Scientist: The target is late competence development protein ComFB, from Gammaproteobacteria: MKLNDDIHNYYEHLVVDHIQALGLHQRFDDEFLADLCCLVLNQLPPRYIRYEVDMAFFLSADKRMEMDMQVQDAVDKGVKFLEKRRADERDAKD

The starting nanobody is: QVQLQESGGGLVQPGGSLRLSCAASGFTFGDESMNWVRQAPEKGLEWVSAILSVRNLTYYKDSVKGRFTVSRDNAKNTLYLQMNSLKPEDAAQYYCAKANYTKDPPEMYRGQGTQVTVSS

This is the structural model for those sequences.
């Protein structure tokens, strides 16, 4: 059995929105961004949903802001980590 | 424990300026992204601006872009918000805030806030 379009992590939308708002898609290549998305989503609590209306209907503005700040912080830390990892990989090849 | 203390609010006329400060302690300030949020009477919290630890990247709510500038001084554990060209709709209690994503559900840490009043 494969998971498909009926199940997704609600945080996926927030992560993409933050990457775009920070302009990271213009500063980093696609491989970096893919690694970042994986790293960030794995740090966030699981919020799997089938019906996006459930989140919009029950999520207060304050709770949405808390989630947005959590996503922002995870993105911030993820970029910092991946930049250091890529720098270390370049140094180790010497 | 995390402590955040906002200051620098006050009464200004439309078009005026204020500089808010937030003194931080109880965490490694230089490793955290920091935010400004605000709350007007009978309204919910509204996100205003953020500054990341990585390269001090900044971003802003559209309605404040070009008027507000967020900055930080990591040596002093202090976050700043320079507010120019203030409008009546900017009047609110202003808070500095950080996320705690190690909790489920998520939490926001914020201080007691500082009041900004804009009146003609």
């Amino acid at each position: 059995m494969k998971l498909n379009d009926d199940i997704h992590n609600y945080y996926e939308h927030l992560v993409v929105d933050h990457i775009q708002a920070l302009g990271l898609h213009q500063r980093f290549d696609d491989e970096f961004l893919a690694d970042l998305c994986c790293l960030v989503l794995n740090q966030l609590p699981p919020r799997y949903i089938r019906y996006e209306v459930d989140m919009a209907f029950f999520l207060s503005a304050d709770k949405r802001m808390e989630m947005d700040m959590q996503v922002q912080d995870a993105v911030d830390k993820g970029v910092k980590f991946l930049e250091k990892r890529r720098a270390d990989e370049r140094d180790a090849k010497d | 424990q995390v402590q955040l203390q906002e200051s620098g609010g006050g009464l200004v006329q439309p078009g005026g300026s204020l500089r808010l400060s937030c003194a931080a302690s109880g965490f490694t300030f230089g490793d955290e992204s920091m935010n400004w949020v605000r709350q007007a009477p009978e309204k919910g919290l509204e996100w205003v601006s953020a500054i990341l630890s990585v390269r001090n990247l900044t971003y802003y709510k559209d309605s404040v872009k070009g008027r507000f500038t967020v900055s930080r001084d990591n040596a002093k554990n202090t976050l700043y918000l320079q507010m120019n060209s203030l409008k009546p709709e900017d009047a609110a209690q202003y808070y500095c805030a950080k996320a705690n994503y190690t909790k489920d559900p998520p939490e926001m840490y914020r201080g007691q806030g500082t009041q900004v009043t804009v009146s003609s």

Numbering runs sequentially along each chain, without an antibody scheme. How does this binder sit?

Colleague: Every structure and outcome here is computed, not measured. The nanobody lies against the target's helices. Its CDR2 loop hydrogen-bonds to target Asp76 through Ser53 and Val54, while its Leu52 and Tyr59 cover target Leu22 and Gln72. In CDR1, Ser33 and Asn35 also meet that glutamine. CDR3 reaches target Met65, Met69, Gln70 and Asp73, and framework residues Leu45 and Trp47 help cover Met65.

Scientist: With that as the baseline, what happens on changing binder leucine 52 to valine?

Colleague: Predicted binding is greatly reduced. Leucine rests against target Leu22, Gln72 and Asp76, whereas the mutant cannot be placed reliably. Valine is shorter and branches nearer the backbone, so it probably fits that space poorly.

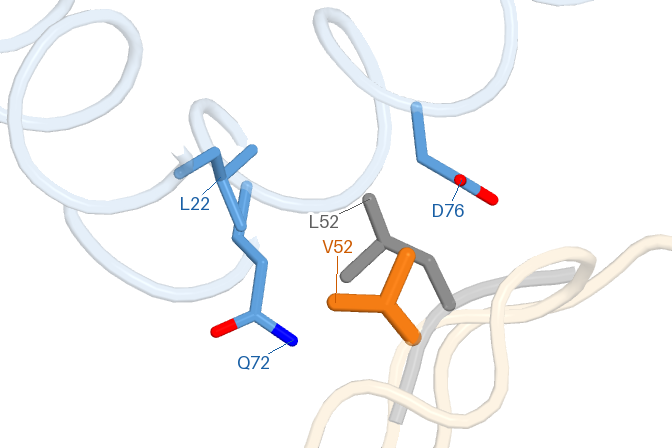
Leucine 52 to valine beside target Leu22, Gln72 and Asp76, with the old side chain gray, the new one orange and target residues blue. Here and below, any dashes link polar atoms that lie close in one sampled model; the discussion ignores those that don't recur across predictions.

Scientist: What about serine 33 to proline, arginine 55 to glycine and aspartate 104 to glycine?

Colleague: The set is predicted to be harmless, with no real gain, so the baseline stays. Proline lacks serine's backbone hydrogen bond to target Asp76 but lies against Gln72, Asp73 and Asp76. Removing Arg55 loses a salt bridge to target Glu83 and also a like-charge encounter with target Arg27, effects that may cancel. Binder position 104 makes no lasting contact either way.

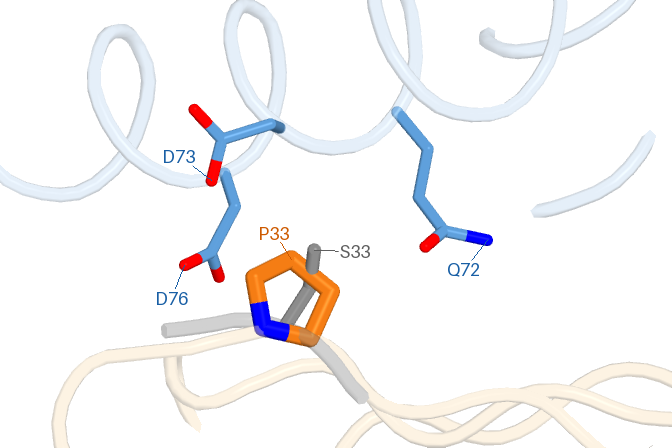
Serine 33 to proline, with target Gln72, Asp73 and Asp76.

Scientist: And serine 33 to proline with asparagine 100 to arginine and threonine 102 to valine?

Colleague: The calculation strongly disfavors this mutant, and its placement is uncertain. Neither CDR3 residue has a steady target contact beforehand. Since Pro33 is tolerated in the previous mutant, suspicion falls on the CDR3 swaps or the combination.

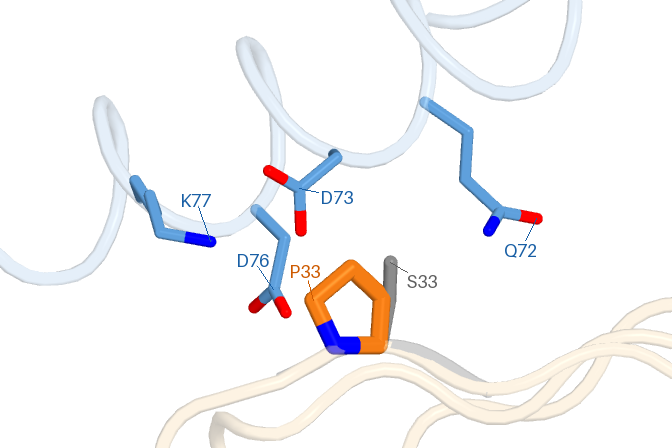
Serine 33 to proline, overlaid on the baseline pose near target Gln72, Asp73, Asp76 and Lys77.

Scientist: Suppose we take glutamate 32 to tyrosine, serine 33 to phenylalanine, asparagine 35 to tyrosine and proline 106 to tyrosine.

Colleague: That is expected to hurt badly, and no dependable complex emerges. In the baseline, Ser33 and Asn35 fit against target Gln72, and Pro106 against target Gln70. Aromatic rings may crowd these sites, though no single swap can be blamed.

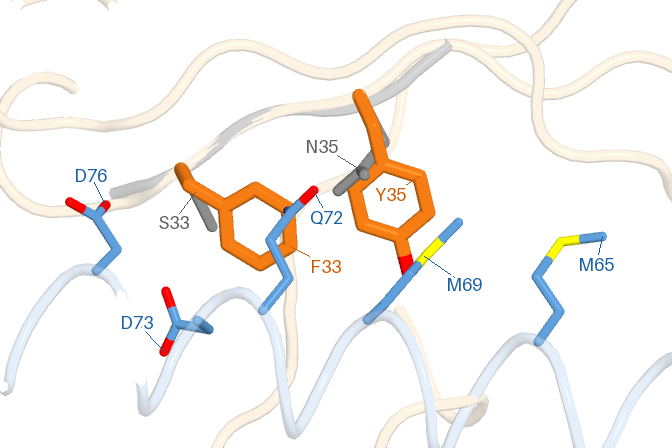
Serine 33 to phenylalanine and asparagine 35 to tyrosine, overlaid on the baseline pose near target Met69, Gln72 and Asp76.

Scientist: How about glycine 30 to alanine, serine 33 to aspartate, serine 53 to threonine and proline 105 to leucine?

Colleague: The predicted effect is strongly negative, leaving the pose unresolved. Both serines normally hydrogen-bond to target Asp76, while the other two positions lack steady contacts. An aspartate could repel that acid, and threonine's extra methyl could disturb the bonding geometry.

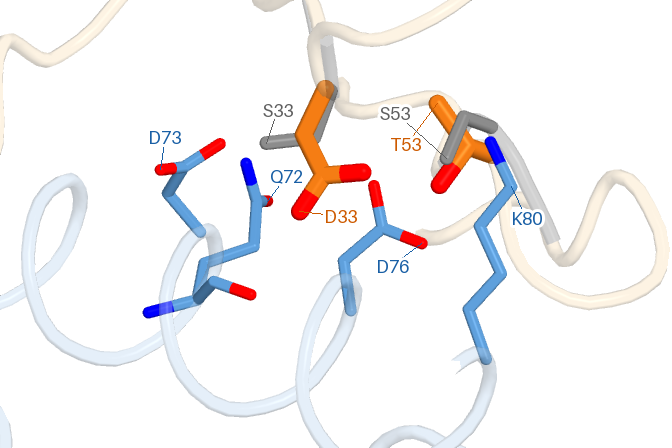
Serine 33 to aspartate and serine 53 to threonine, overlaid on the baseline pose near target Gln72, Asp73, Asp76 and Lys80.

Scientist: What does proline 105 to glycine do?

Colleague: Predicted binding is greatly improved, and this becomes the baseline. Neither residue holds a contact with the target. Elsewhere, binder Tyr101 gains a hydrogen bond to target Asp73, while binder Trp47 loses contact with target Met65. Replacing rigid proline with flexible glycine plausibly lets CDR3 settle more comfortably.

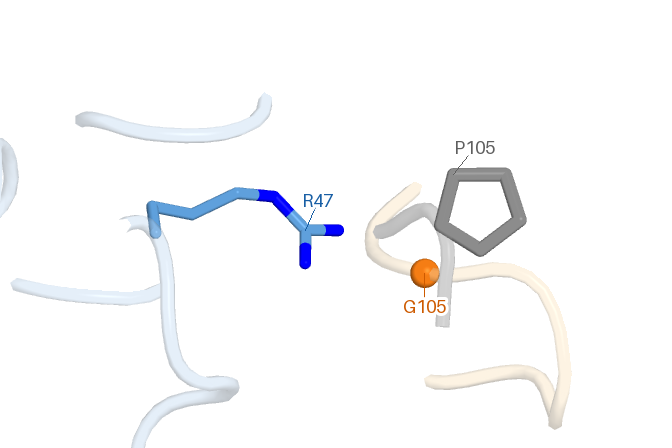
Proline 105 to glycine, with target Arg47.

Scientist: Then asparagine 35 to methionine, alanine 50 to serine, leucine 57 to valine and methionine 108 to histidine?

Colleague: Together they are predicted to be very harmful, with no trustworthy docking. Met35 cannot replace asparagine's hydrogen bond to target Gln72, and polar histidine may suit target Met65 and Met69 less than Met108 does. The CDR2 swaps could also matter, since Leu57 leans on target Arg27 and Ala50 grazes target Gln72.

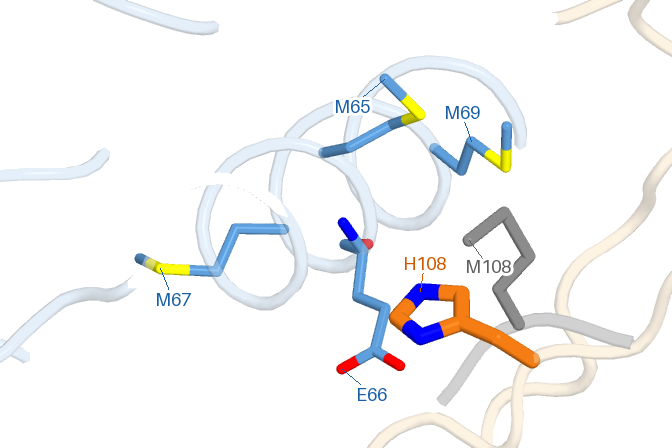
Methionine 108 to histidine, overlaid on the baseline pose near target Met65, Glu66, Met67 and Met69.

Scientist: What of glutamate 32 to asparagine, alanine 99 to leucine and tyrosine 101 to serine?

Colleague: This mutant is favored by the calculation, and all three swaps carry forward. Asn32 removes a negative charge near target Asp73. In CDR3, Leu99 keeps alanine's contact with target Met69 and extends to Gln70. Ser101 gives up tyrosine's contacts with target Gln70 and Asp73, so the first two swaps may be outweighing a loss.

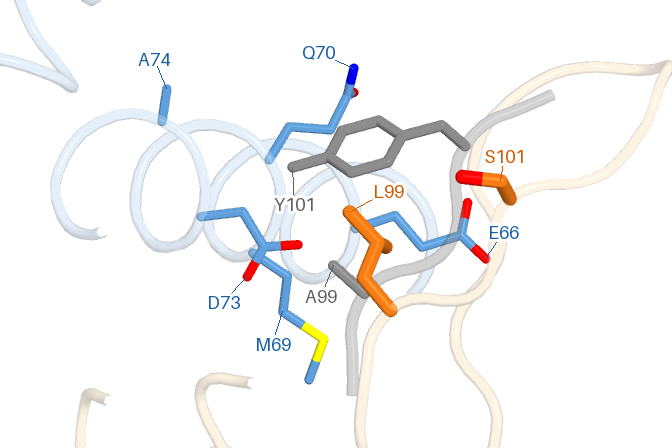
Alanine 99 to leucine and tyrosine 101 to serine, with target Met69, Gln70 and Asp73.

Scientist: Consider asparagine 35 to tyrosine, serine 53 to tryptophan and proline 106 to tyrosine.

Colleague: Predicted binding is sharply reduced, and the binder finds no convincing position. Its Ser53 hydrogen-bonds to target Asp76 and Lys80, an arrangement that bulky tryptophan is unlikely to preserve. Both tyrosines also appear in an earlier disfavored mutant, so they may share responsibility.

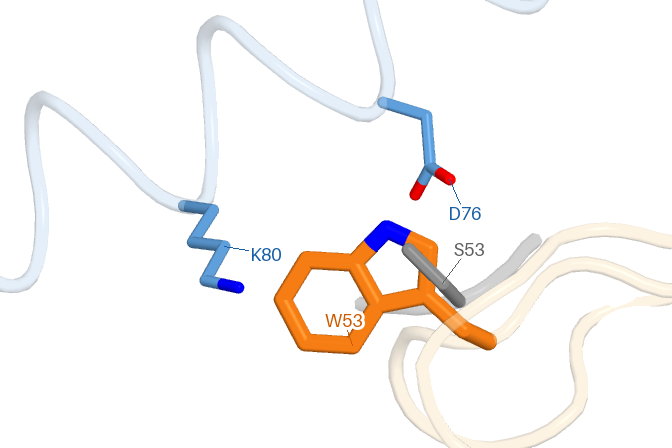
Serine 53 to tryptophan, with target Asp76 and Lys80.

Scientist: And asparagine 32 to arginine, serine 53 to isoleucine and methionine 108 to threonine?

Colleague: These are expected to hurt severely, and the arrangement becomes uncertain. Isoleucine has no hydroxyl to offer target Asp76 or Lys80. Threonine probably lacks methionine's reach across target Met65, Glu66 and Met69. Binder Asn32 only brushes target Asp76, so that swap is harder to judge.

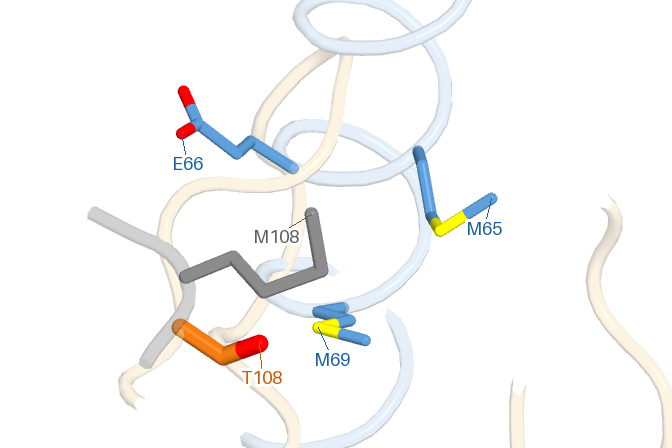
Methionine 108 to threonine, overlaid on the baseline pose near target Met65, Glu66 and Met69.

Scientist: What about glycine 30 to serine?

Colleague: Predicted binding is essentially unchanged, so the baseline stands. Neither residue at this CDR1 position engages the target steadily.

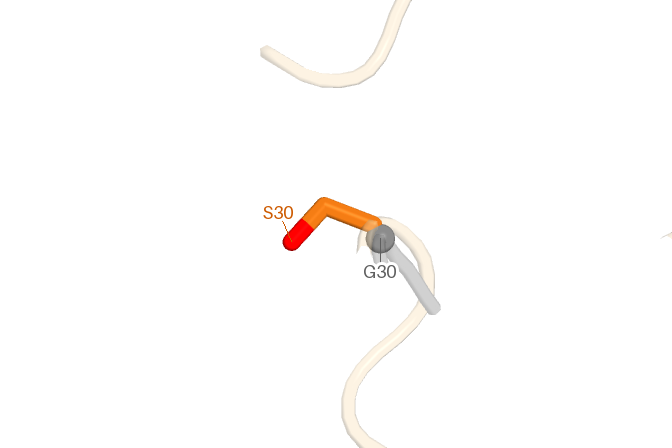
Glycine 30 to serine, with no target residue close enough to draw.

Scientist: And glycine 30 to serine alongside arginine 55 to histidine, serine 101 to tyrosine and lysine 103 to proline?

Colleague: The predicted effect is positive, making this the baseline. His55 trades arginine's salt bridge with target Glu83 for a hydrogen bond and nestles against target Arg27. Being mostly neutral, it probably avoids repulsion there. The restored Tyr101 hydrogen-bonds to target Asp73, while Ser30 and Pro103 have no steady contacts. Binder Met108 loses its hold on target Glu66. The credit belongs to the set.

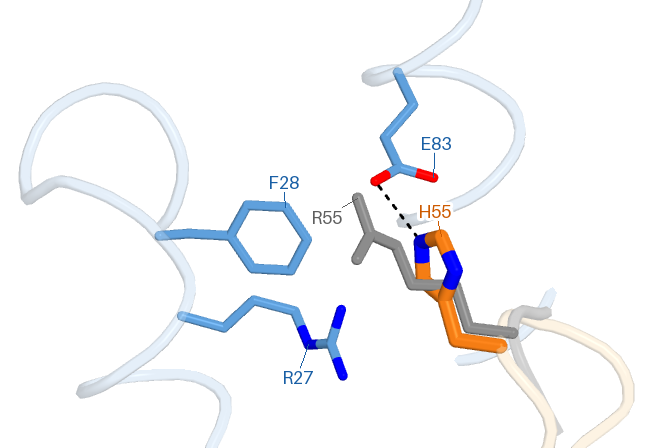
Arginine 55 to histidine, with target Arg27, Phe28 and Glu83.

Scientist: How do serine 33 to asparagine, serine 53 to arginine, valine 54 to glutamate and tyrosine 59 to histidine fare?

Colleague: They are heavily disfavored by the calculation, which yields no reliable pose. The first three positions all hydrogen-bond to target Asp76 in the baseline, so added bulk and a nearby acid may disrupt that cluster. Histidine may also cover target His18, Ala21 and Leu22 less well than tyrosine.

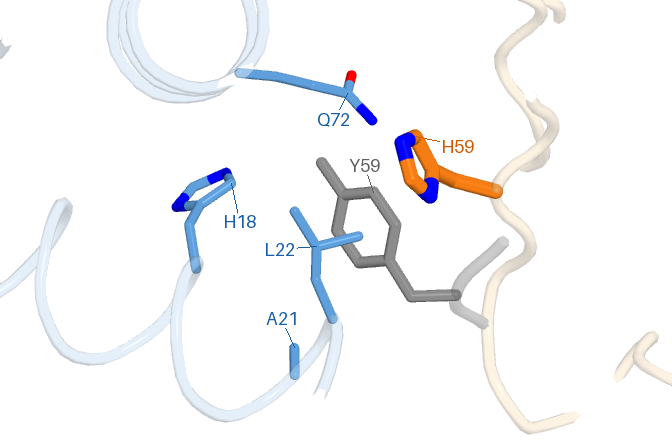
Tyrosine 59 to histidine, with target His18, Ala21, Leu22 and Gln72.

Scientist: Take leucine 52 to tyrosine, threonine 58 to phenylalanine, alanine 97 to phenylalanine and leucine 99 to phenylalanine.

Colleague: The predicted effect is strongly negative. Tyr52 adds contacts with target Gln72 and Val75, and Phe97 presses against target Met69, while positions 58 and 99 change little in their contacts. However, binder Ser33 shifts its hydrogen bond from target Asp76 to Gln72, and binder Val54 and Tyr59 lose some packing. The larger rings may displace well-fitted neighbors.

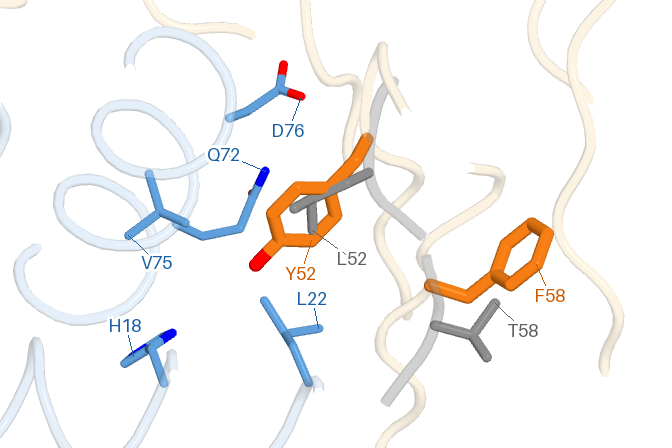
Leucine 52 to tyrosine and threonine 58 to phenylalanine, with target Leu22, Gln72, Val75 and Asp76.

Scientist: What about asparagine 32 to glutamate, serine 33 to proline, histidine 55 to glycine and methionine 108 to tyrosine?

Colleague: That mutant is predicted to be harmful, though less drastically. Tyr108 still covers target Met65 and Met69 and adds a hydrogen bond to Asp62. But Pro33 loses the bond to target Asp76, and Gly55 abandons target Arg27 and Glu83, losses that may outweigh the gain. Glu32 finds no steady partner.

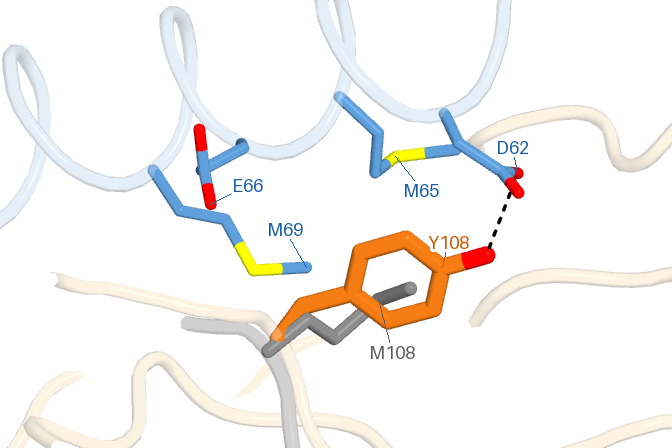
Methionine 108 to tyrosine, with target Asp62, Met65, Glu66 and Met69.

Scientist: And valine 54 to tryptophan, leucine 57 to glutamate, lysine 98 to methionine and glutamate 107 to tryptophan?

Colleague: Predicted binding is much reduced. Trp54 spreads onto target Leu24, Arg27 and Phe28, and Glu57 forms a salt bridge with that arginine, while the CDR3 swaps remain peripheral. Binder His55 loses its snug fit against target Arg27 and Glu83, perhaps displaced by tryptophan, but the contacts don't fully explain so large a drop.

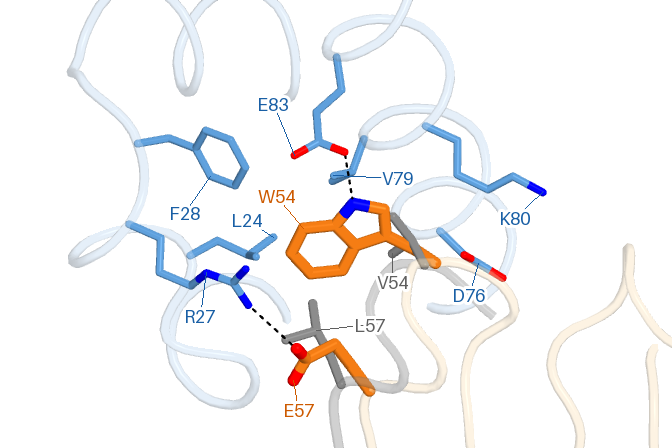
Valine 54 to tryptophan and leucine 57 to glutamate, with target Leu24, Arg27, Phe28 and Glu83.

Scientist: Which design ranks highest overall?

Colleague: The current baseline, whose predicted binding is greatly improved over the start. It differs by Ser30, Asn32, His55, Leu99, Pro103 and Gly105: QVQLQESGGGLVQPGGSLRLSCAASGFTFSDNSMNWVRQAPEKGLEWVSAILSVHNLTYYKDSVKGRFTVSRDNAKNTLYLQMNSLKPEDAAQYYCAKLNYTPDGPEMYRGQGTQVTVSS

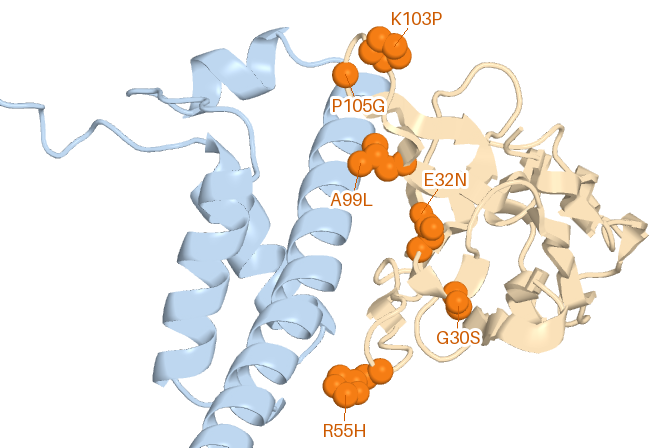
The final complex, with the target pale blue, the binder pale orange and side chains that differ from the start as orange spheres.

Scientist: So what does this target want from a binder?

Colleague: The predictions favor compact residues around target Asp76, namely binder Ser33, Ser53 and Val54, with Asn35 and Tyr59 hydrogen-bonding to target Gln72. They favor leucine at binder position 52 against target Leu22, and hydrophobic cover for target Met65 and Met69 from the binder's Val37, Leu45, Trp47, Leu99 and Met108. The best combination also has His55 between target Arg27 and Glu83, Tyr101 bonding to target Asp73, and a neutral residue at binder position 32. Glycine at 105 is the only gain isolated by a single swap, probably through loop flexibility.

They disfavor shortening Leu52 to valine, and combinations that put bulk or negative charge near target Asp76 or smaller polar residues at binder position 108. Extra aromatic contacts are not expected to help when they unseat existing ones.